# Mutating an antibody Fv against an N-acetyltransferase domain-containing protein

The target was an N-acetyltransferase domain-containing protein: MSLHLIKPHARFKESYNNYICELADEERYPLTMDFEHADFDHFLSKLSLYENGSALALGHVACITYWLVEGDEIIGVSNLRPHLNAQILYCGGHIGLGVRPSKRRQNYGSKLLELTIQEAWKLGLEELHIHCYKSNLASAKVIQANNGQLHSEITQDQVIQRYILNKPI

The starting Fv: VH: EVQLVQSGAEVKKPGSSVKVSCKASGGRFRNLAISWVRQAPGQGLEWMGAIYLRSGITNYAQKFQGRVTITADESTSTAYMELSSLRSEDTAVYYCARIRPQIRLLDYWGQGTLVTVSS VL: NFMLTQPHSVSESPGKTVTISCTRSSGDIGDNPFQWYQQRPGSAPTTVIYEVDDRPSGVPDRFSGSIDSSSNSASLTISGLKTEDEADYYCQSHEFILNTFIFGGGTKLTVL

Predicted complex (target, then binder):
Amino acid sequence: MSLHLIKPHARFKESYNNYICELADEERYPLTMDFEHADFDHFLSKLSLYENGSALALGHVACITYWLVEGDEIIGVSNLRPHLNAQILYCGGHIGLGVRPSKRRQNYGSKLLELTIQEAWKLGLEELHIHCYKSNLASAKVIQANNGQLHSEITQDQVIQRYILNKPI
Amino acid sequence: EVQLVQSGAEVKKPGSSVKVSCKASGGRFRNLAISWVRQAPGQGLEWMGAIYLRSGITNYAQKFQGRVTITADESTSTAYMELSSLRSEDTAVYYCARIRPQIRLLDYWGQGTLVTVSS
Amino acid sequence: NFMLTQPHSVSESPGKTVTISCTRSSGDIGDNPFQWYQQRPGSAPTTVIYEVDDRPSGVPDRFSGSIDSSSNSASLTISGLKTEDEADYYCQSHEFILNTFIFGGGTKLTVL
Repeated sequence: MSLHLIKPHARFKESYNNYICELADEERYPLTMDFEHADFDHFLSKLSLYENGSALALGHVACITYWLVEGDEIIGVSNLRPHLNAQILYCGGHIGLGVRPSKRRQNYGSKLLELTIQEAWKLGLEELHIHCYKSNLASAKVIQANNGQLHSEITQDQVIQRYILNKPI
Repeated sequence: EVQLVQSGAEVKKPGSSVKVSCKASGGRFRNLAISWVRQAPGQGLEWMGAIYLRSGITNYAQKFQGRVTITADESTSTAYMELSSLRSEDTAVYYCARIRPQIRLLDYWGQGTLVTVSS
Repeated sequence: NFMLTQPHSVSESPGKTVTISCTRSSGDIGDNPFQWYQQRPGSAPTTVIYEVDDRPSGVPDRFSGSIDSSSNSASLTISGLKTEDEADYYCQSHEFILNTFIFGGGTKLTVL
């Protein structure tokens, strides 16, 4: 019933494995979805290390993983990256997110994005760079509702809108 | 698992064009991103360009801009690379490869198509 | 708008360790994903290392990747060298503004 963000937790192991199974050959996104997870305790430990900026693989930045959950099910995943390198500043931004395939097109992505933005403000970030596909009108509406200003558009695999959001007063 | 199967070898005259096909299986074609890479005899790999099928966006290396056209046909699950105004230095094996866009990896490759340009 | 430079050839005996370098001409090599491909004669390339130091399923753990920031270079290291490792090896990186793929010139590994 209650839809909320959590930090990763072992009680959701079965739901996480089912989520990965649903992805099949889809690209694992955000980044931490691509980690080995067969040893789930080790997987959770790696997520905690990444949150603290410890034991990062080369070219990775620290990130905080959140799971959007309802009951015993994971609905989606976000990564909040408090500090960016040049590549991620250009394409990626502070927040990456994904919605479980069976839960897509039910407005969960918009909720996940909204909740993750609030977590970023709670952490003391003053400015967020949030990027979304131009075709993702729902994400653009959430960004704009949070006082996001369109900074630029770039062309990669799709046309990507790059927004800048300032912490509300 | 994605598989990419390319069209057969071709012999072409200078000034003509060649169109190489790359048929994909083992995934949703619309979700693919396909790159084209060539290799002249005894030489290294050279990136030519890509198509991102979900969006239809194409991107070409500056060297090939104006001579290369990359297209796709969803009904046949086939990507195409056409190179015009052929010269002898365009003699090469031409590969298609799937792009993993997030990590910039070419993970599945076609078998290659030899194109020989000679008079 | 950078180049990747590899040695033209390297050789080593079976059972030994070889390192193949890939030097980036400008910008920090550690800022971008970095891949290594193996190409045997007459075959398409296959991935042996991606994202600097990750191995695809089926690639033996004697293949490893690393970065040396002081020389702005990446390295592919093959330990316990086998005759089947004789191949051409290519590094690849990505220019993220133009969204273009850049290959090194390739290195021929001979196992003697």

All structures and binding outcomes here were computed, and none was backed by experiment.

## 1. H:G26A, H:Y52M and H:S55R

Predicted binding by the design with H:G26A, H:Y52M and H:S55R trailed far behind that of the starting Fv. (H: and L: mark the heavy and light chains, target residues have no prefix, and each chain is numbered sequentially.)

Originally, H:Y52 lay against D157, while H:S55 hydrogen-bonded to the D157 backbone and touched Q158. The mutant docked differently, with H:M52 against D25 and H:A26 making no lasting contact. H:R55 formed a salt bridge with D34 but sat near the like charge of R28. These contacts apparently could not replace the hold on the D157 loop.

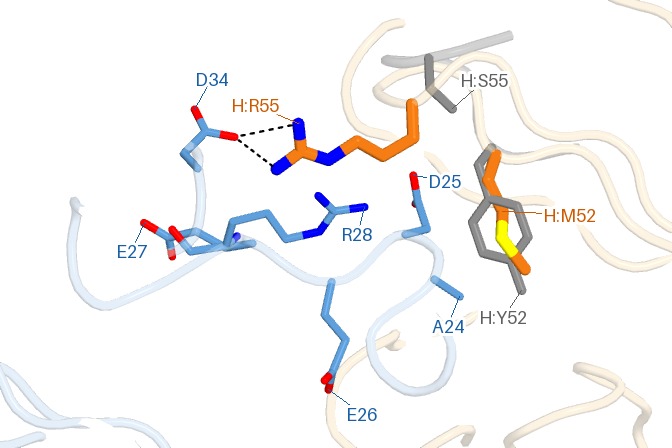
H:S55R and H:Y52M near D25, R28 and D34, with the old binder laid onto the new pose, old side chains in gray, new ones in orange and target residues in blue. In every panel, a dashed line is a polar contact in that particular model; the discussion ignores those that don't recur across predictions.

## 2. H:R54Y and H:R104Q

On this prediction, H:R54Y with H:R104Q would make binding much weaker. H:R54 had only grazed Q158, whereas the tyrosine packed against D157 and Q158 and hydrogen-bonded to D157. Meanwhile, the shorter H:Q104 lost the arginine's hydrogen bond to Q156. With gains at one site and a loss at the other, the contacts did not clearly explain the drop.

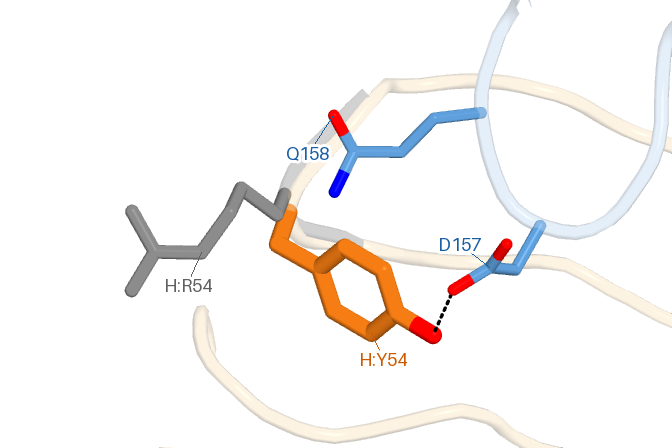
H:R54Y beside D157 and Q158.

## 3. H:I57R, H:P101R and L:T100I

For H:I57R, H:P101R and L:T100I, computed binding was far lower. H:I57 had rested on T155 and Q158, H:P101 had brushed E27, and L:T100 had no regular partner. The mutant could not be placed reliably, so its contacts were unknown. Losing the isoleucine's compact packing or the proline's restraint on CDR-H3 could have contributed.

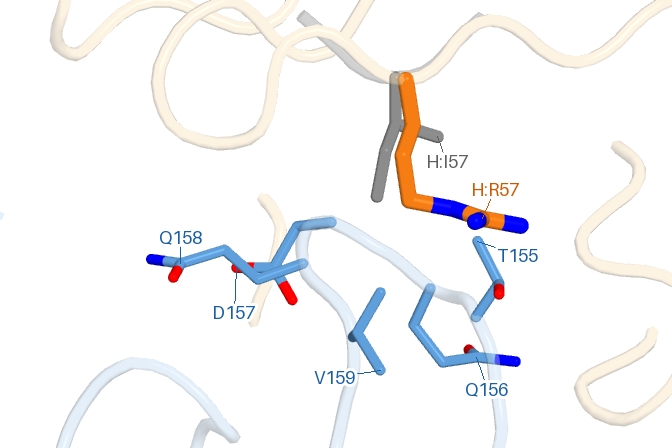
H:I57R near T155 and Q158, with the variant laid onto the earlier pose.

## 4. L:G30H, L:E51S and L:N99S

Modelled binding with L:G30H, L:E51S and L:N99S fell far short of the best design so far, still the starting Fv. L:G30 had skimmed G59, L:N99 had leaned on Q156, and L:E51 had hydrogen-bonded to H60 of the target while lying near D34. Serine should have relieved that repulsion between acids, yet no convincing pose emerged.

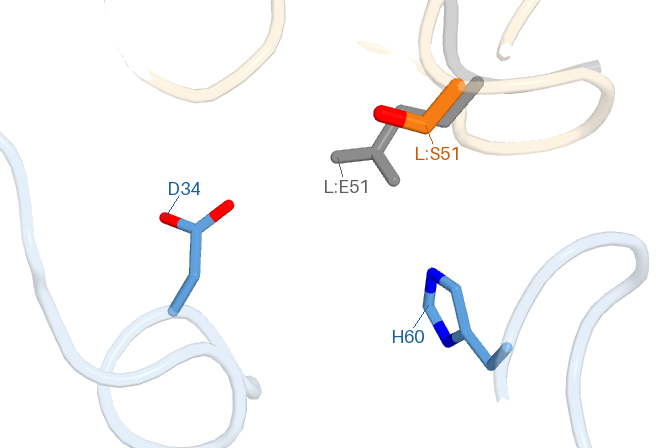
L:E51S with the target's D34 and H60.

## 5. H:Y52R, H:S55M and H:Q102H

H:Y52R, H:S55M and H:Q102H were predicted to weaken binding greatly. The CDR-H2 mutations removed the ring and hydroxyl that had held D157. In CDR-H3, H:Q102 had packed against E27 and Y29, with a backbone hydrogen bond to E27. Disturbing both patches at once may explain why the docking became uncertain.

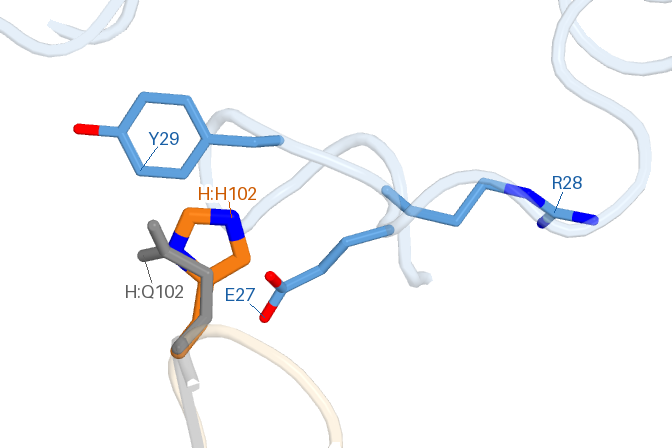
H:Q102H near E27, R28 and Y29, with the variant superposed on the earlier pose.

## 6. H:P101N, L:F96P and L:I97L

For H:P101N, L:F96P and L:I97L, predicted binding was lower. H:N101 gained a backbone hydrogen bond to E27 and also hydrogen-bonded to D157, while L:L97 stayed on Y90. L:F96 had spread across A86, Q87 and Y90, but proline reached only Y90 on that helix, although the backbone bond to Q156 survived. Poorer coverage of the helix may have outweighed the polar gains.

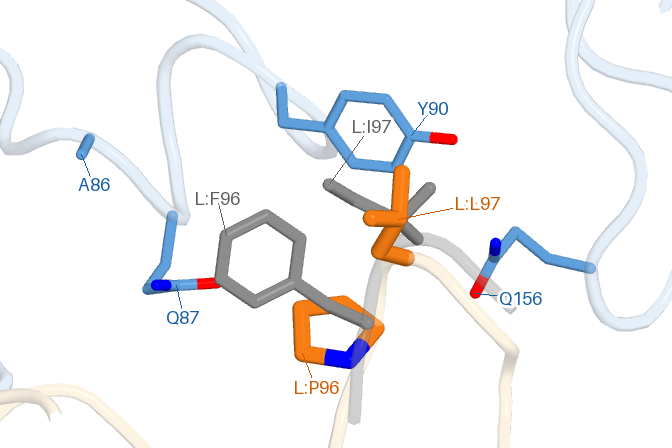
L:F96P and L:I97L with A86, Q87, Y90 and Q156.

## 7. H:Y52T, L:N32Y and L:F96Y

The design with H:Y52T, L:N32Y and L:F96Y lagged far behind the starting Fv in predicted binding. It removed the ring beside D157, added bulk where L:N32 had just reached Q87, and put a hydroxyl on the ring facing A86, Q87 and Y90. No dependable pose showed which change mattered.

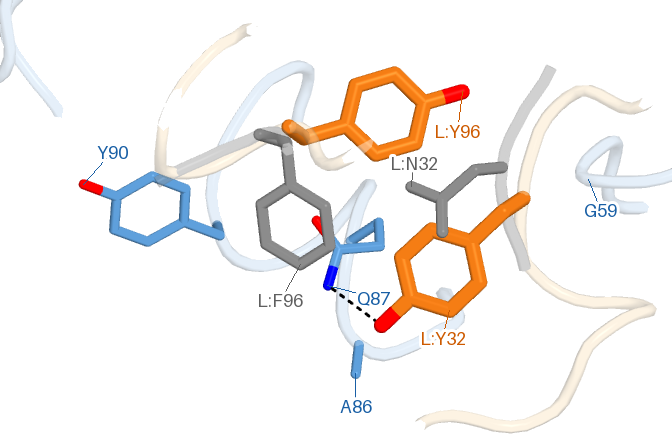
L:F96Y and L:N32Y with G59, A86, Q87 and Y90.

## 8. L:D31A, L:F96I and L:I97L

By this calculation, L:D31A, L:F96I and L:I97L would make binding much weaker. L:I96 kept Q87, Y90 and the backbone bond to Q156 but lost A86. L:L97 still met Y90, L:A31 gave up a faint contact with N85, and H:P101 now packed against D157. A branched side chain may cover the helix less well than a flat ring, though such modest changes hardly explained so large a loss.

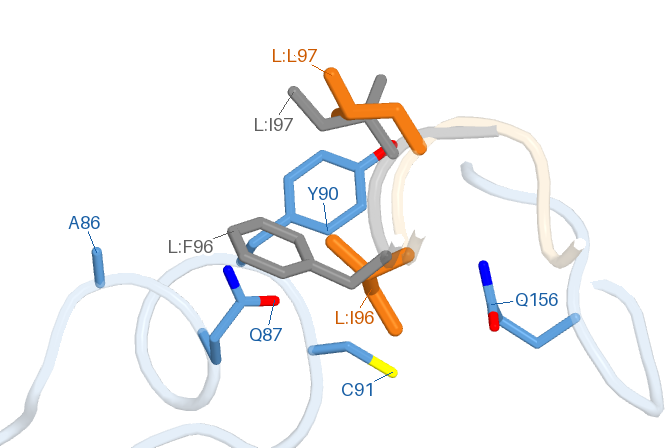
L:F96I and L:I97L near A86, Q87, Y90 and Q156.

## 9. L:P33Y and L:I97R

For L:P33Y with L:I97R, computed binding held about steady. Tyrosine turned a glancing contact with Q87 into packing and a hydrogen bond, while arginine gave up the isoleucine's packing against Y90 and only skimmed Y90 and Q156. Gain and loss may have cancelled, and neither mutation was kept.

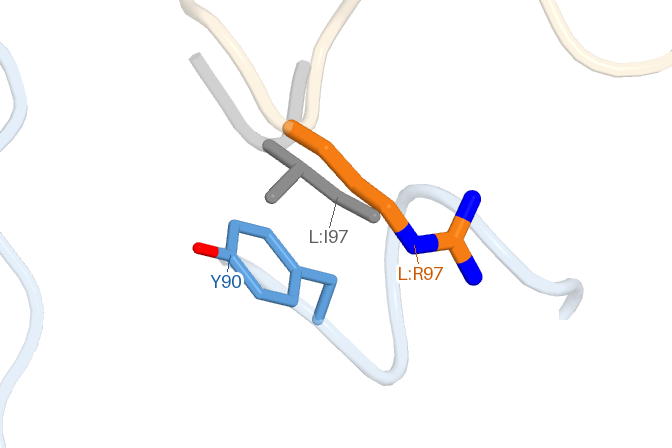
L:I97R beside Y90.

## 10. H:R28T, H:Q102R and L:V52D

Predicted binding with H:R28T, H:Q102R and L:V52D surpassed that of the starting Fv. H:R102 preserved the glutamine's contacts with E27 and Y29 and added a salt bridge to E27, a natural match for that acidic loop. L:D52 still packed against L58 and now hydrogen-bonded to its backbone. L:G30 gained a main-chain hydrogen bond with G59, and H:T28 brushed D25. Any of these could have helped, and all three mutations were carried forward.

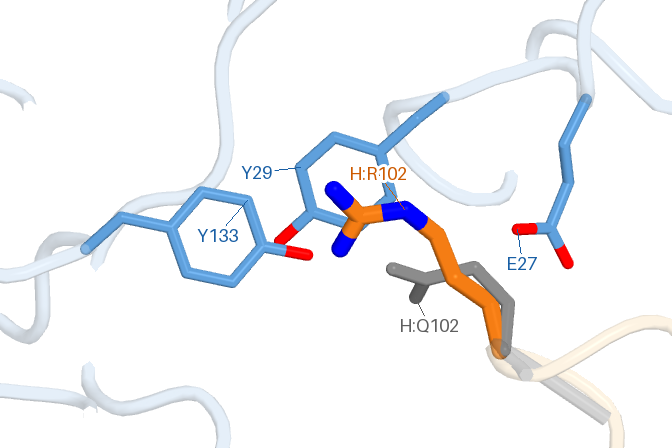
H:Q102R with E27, Y29 and Y133.

## 11. H:Y52F, H:R102M and L:D31G

On this prediction, H:Y52F, H:R102M and L:D31G would make binding weaker than in design 10. The Fv adopted another pose, with H:F52 on A24 and D25 instead of D157. H:M102 lay against the target's R104, and L:G31 traded faint contacts around Q87 for equally faint ones with R104 and R105. Uncharged methionine could not maintain the E27 salt bridge, which may have encouraged the move.

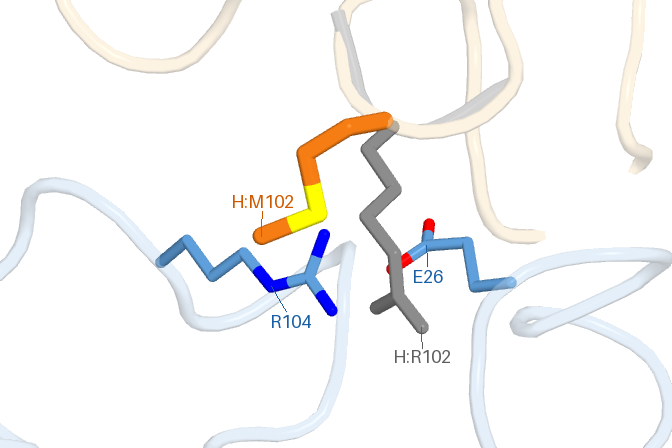
H:R102M near the target's E26 and R104, with the old binder laid onto the new pose.

## 12. H:R100T, H:R102G and L:F96I

For H:R100T, H:R102G and L:F96I, modelled binding was far lower. In the best design so far, H:R100 had formed a salt bridge with D34, and H:R102 with E27. Removing both charges along with the ring on the Y90 helix probably left too little to orient the Fv, whose position was unresolved.

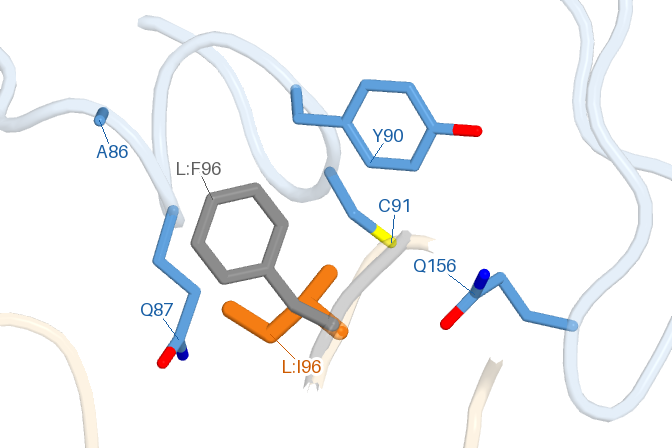
L:F96I near A86, Q87, Y90 and Q156, with the variant overlaid on the earlier pose.

## 13. H:Y52V and L:G30S

Computed binding with H:Y52V and L:G30S trailed that of design 10 by a wide margin. No trustworthy pose was found. Valine may have been too short to replace tyrosine against D157, and serine may have disfavored the backbone shape that let L:G30 bond to G59.

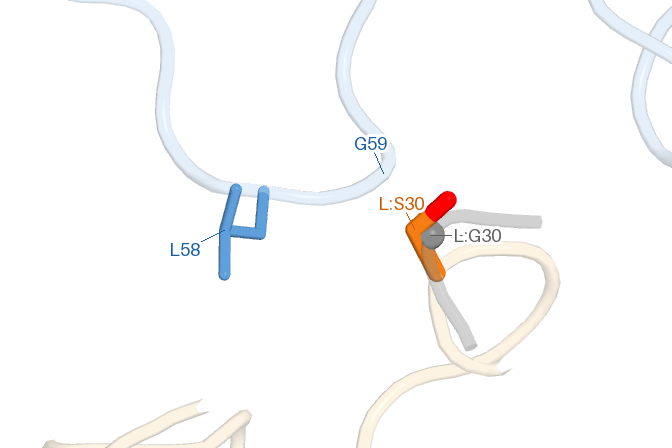
L:G30S beside L58 and G59.

## 14. H:Y52R, L:G30S and L:F96I

H:Y52R, L:G30S and L:F96I were expected to make binding much weaker. The original residues had engaged D157, G59 and the Y90 helix, respectively, and the mutant had no well-defined placement. Arginine could in principle pair with D157, but neither design containing H:Y52R showed a net benefit.

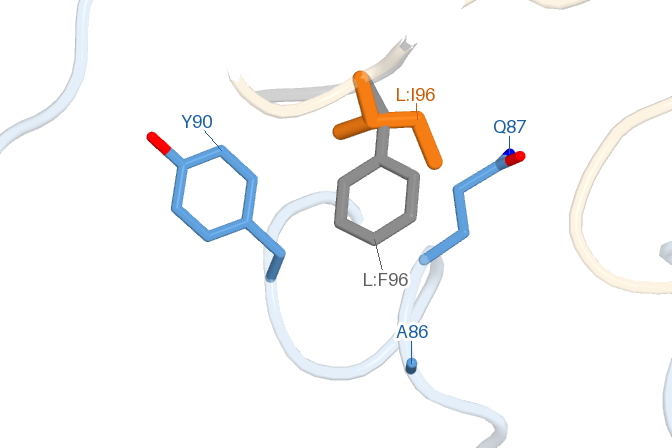
L:F96I with A86, Q87 and Y90, the variant laid onto the earlier pose.

## 15. H:L32F and H:P101K

For H:L32F with H:P101K, predicted binding was higher. Where proline had only grazed E27 and D157, lysine packed against both, formed a salt bridge with D157 and made a backbone hydrogen bond to E27. Unlike proline, it offered a backbone NH as well as a charge. H:R102 switched its salt bridge from E27 to D34, H:R100 settled against E27, and the bond between L:G30 and G59 disappeared.

Neither H:L32 nor H:F32 contacted the target consistently, so lysine seemed the likelier contributor, though an indirect effect remained possible. Both mutations were kept.

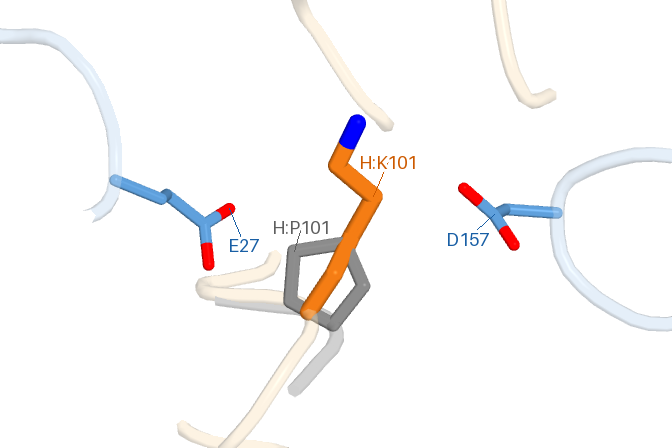
H:P101K with E27 and D157.

## 16. H:R104K, L:N32S and L:T100V

Modelled binding with H:R104K, L:N32S and L:T100V exceeded that of design 15, and all three were carried forward. The contacts did not explain why. None of the new residues engaged the target persistently, the hydrogen bond from H:R104 to Q156 was gone, and H:K101 lost its salt bridge with D157. The Q156 bond thus looked dispensable, making its loss a doubtful explanation for design 2.

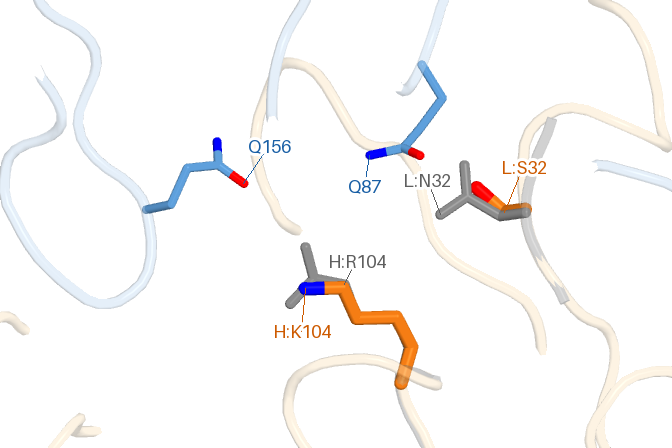
H:R104K and L:N32S with Q87 and Q156.

## 17. H:Y52H, H:R100N and L:I97V

On this prediction, H:Y52H, H:R100N and L:I97V would make binding much weaker than in the best design so far. H:H52 still met D157 and L:V97 still met Y90, but H:N100 lost the arginine's packing against E27 and its hydrogen bond to the D25 backbone. H:K101 and H:R102 also lost their backbone bonds to E27. Although H:K101 gained salt bridges with E27 and D157 and a hydrogen bond to Y133, the seating of CDR-H3 may have mattered more.

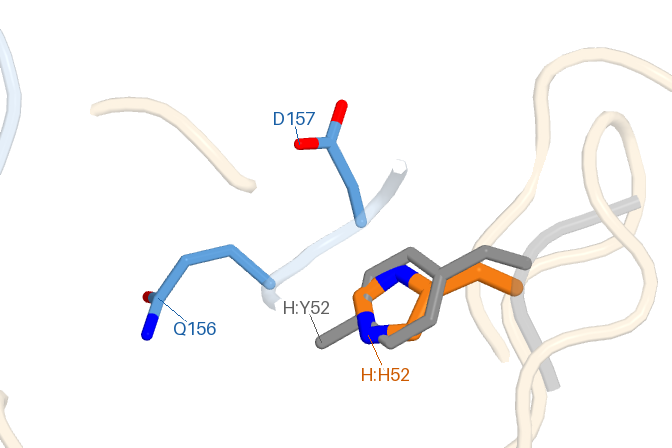
H:Y52H beside Q156 and D157.

## The final design and what the target wants

Design 16 was the best overall, with a confidently modelled interface and far better predicted binding than the start. It carried H:R28T, H:L32F, H:P101K, H:Q102R, H:R104K, L:N32S, L:V52D and L:T100V.

Its sequence: VH: EVQLVQSGAEVKKPGSSVKVSCKASGGTFRNFAISWVRQAPGQGLEWMGAIYLRSGITNYAQKFQGRVTITADESTSTAYMELSSLRSEDTAVYYCARIRKRIKLLDYWGQGTLVTVSS VL: NFMLTQPHSVSESPGKTVTISCTRSSGDIGDSPFQWYQQRPGSAPTTVIYEDDDRPSGVPDRFSGSIDSSSNSASLTISGLKTEDEADYYCQSHEFILNVFIFGGGTKLTVL

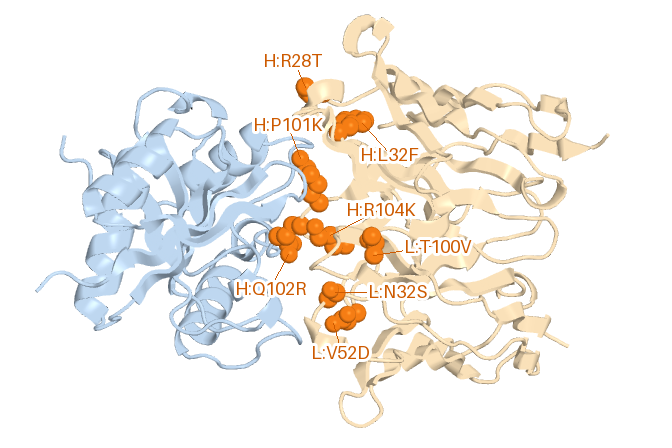
The final complex, with the target in pale blue, the binder in pale orange and side chains differing from the start as orange spheres.

The predictions favored long, basic CDR-H3 side chains, H:R100, H:K101 and H:R102, against the acidic D25, E27, D34 and D157, supported by backbone hydrogen bonds to E27. Placement seemed to matter as well as charge, since designs introducing arginine into CDR-H2 all fared far worse. There the preference was for aromatic H:Y52 on D157, small polar H:S55 at that residue's backbone, and hydrophobic H:I57 on T155 and Q158.

In the light chain, the predictions favored the L:F96 ring across A86, Q87 and Y90, accompanied by aliphatic L:I97 on Y90, polar L:N99 on Q156 and hydrophobic framework residue L:I67 on L58. Because mutations always came in groups, these preferences remained inferences. Still, the predictions argued against removing the charges of H:R100 or H:R102, enlarging L:G30, or replacing H:Y52 or L:F96, even with another aromatic residue.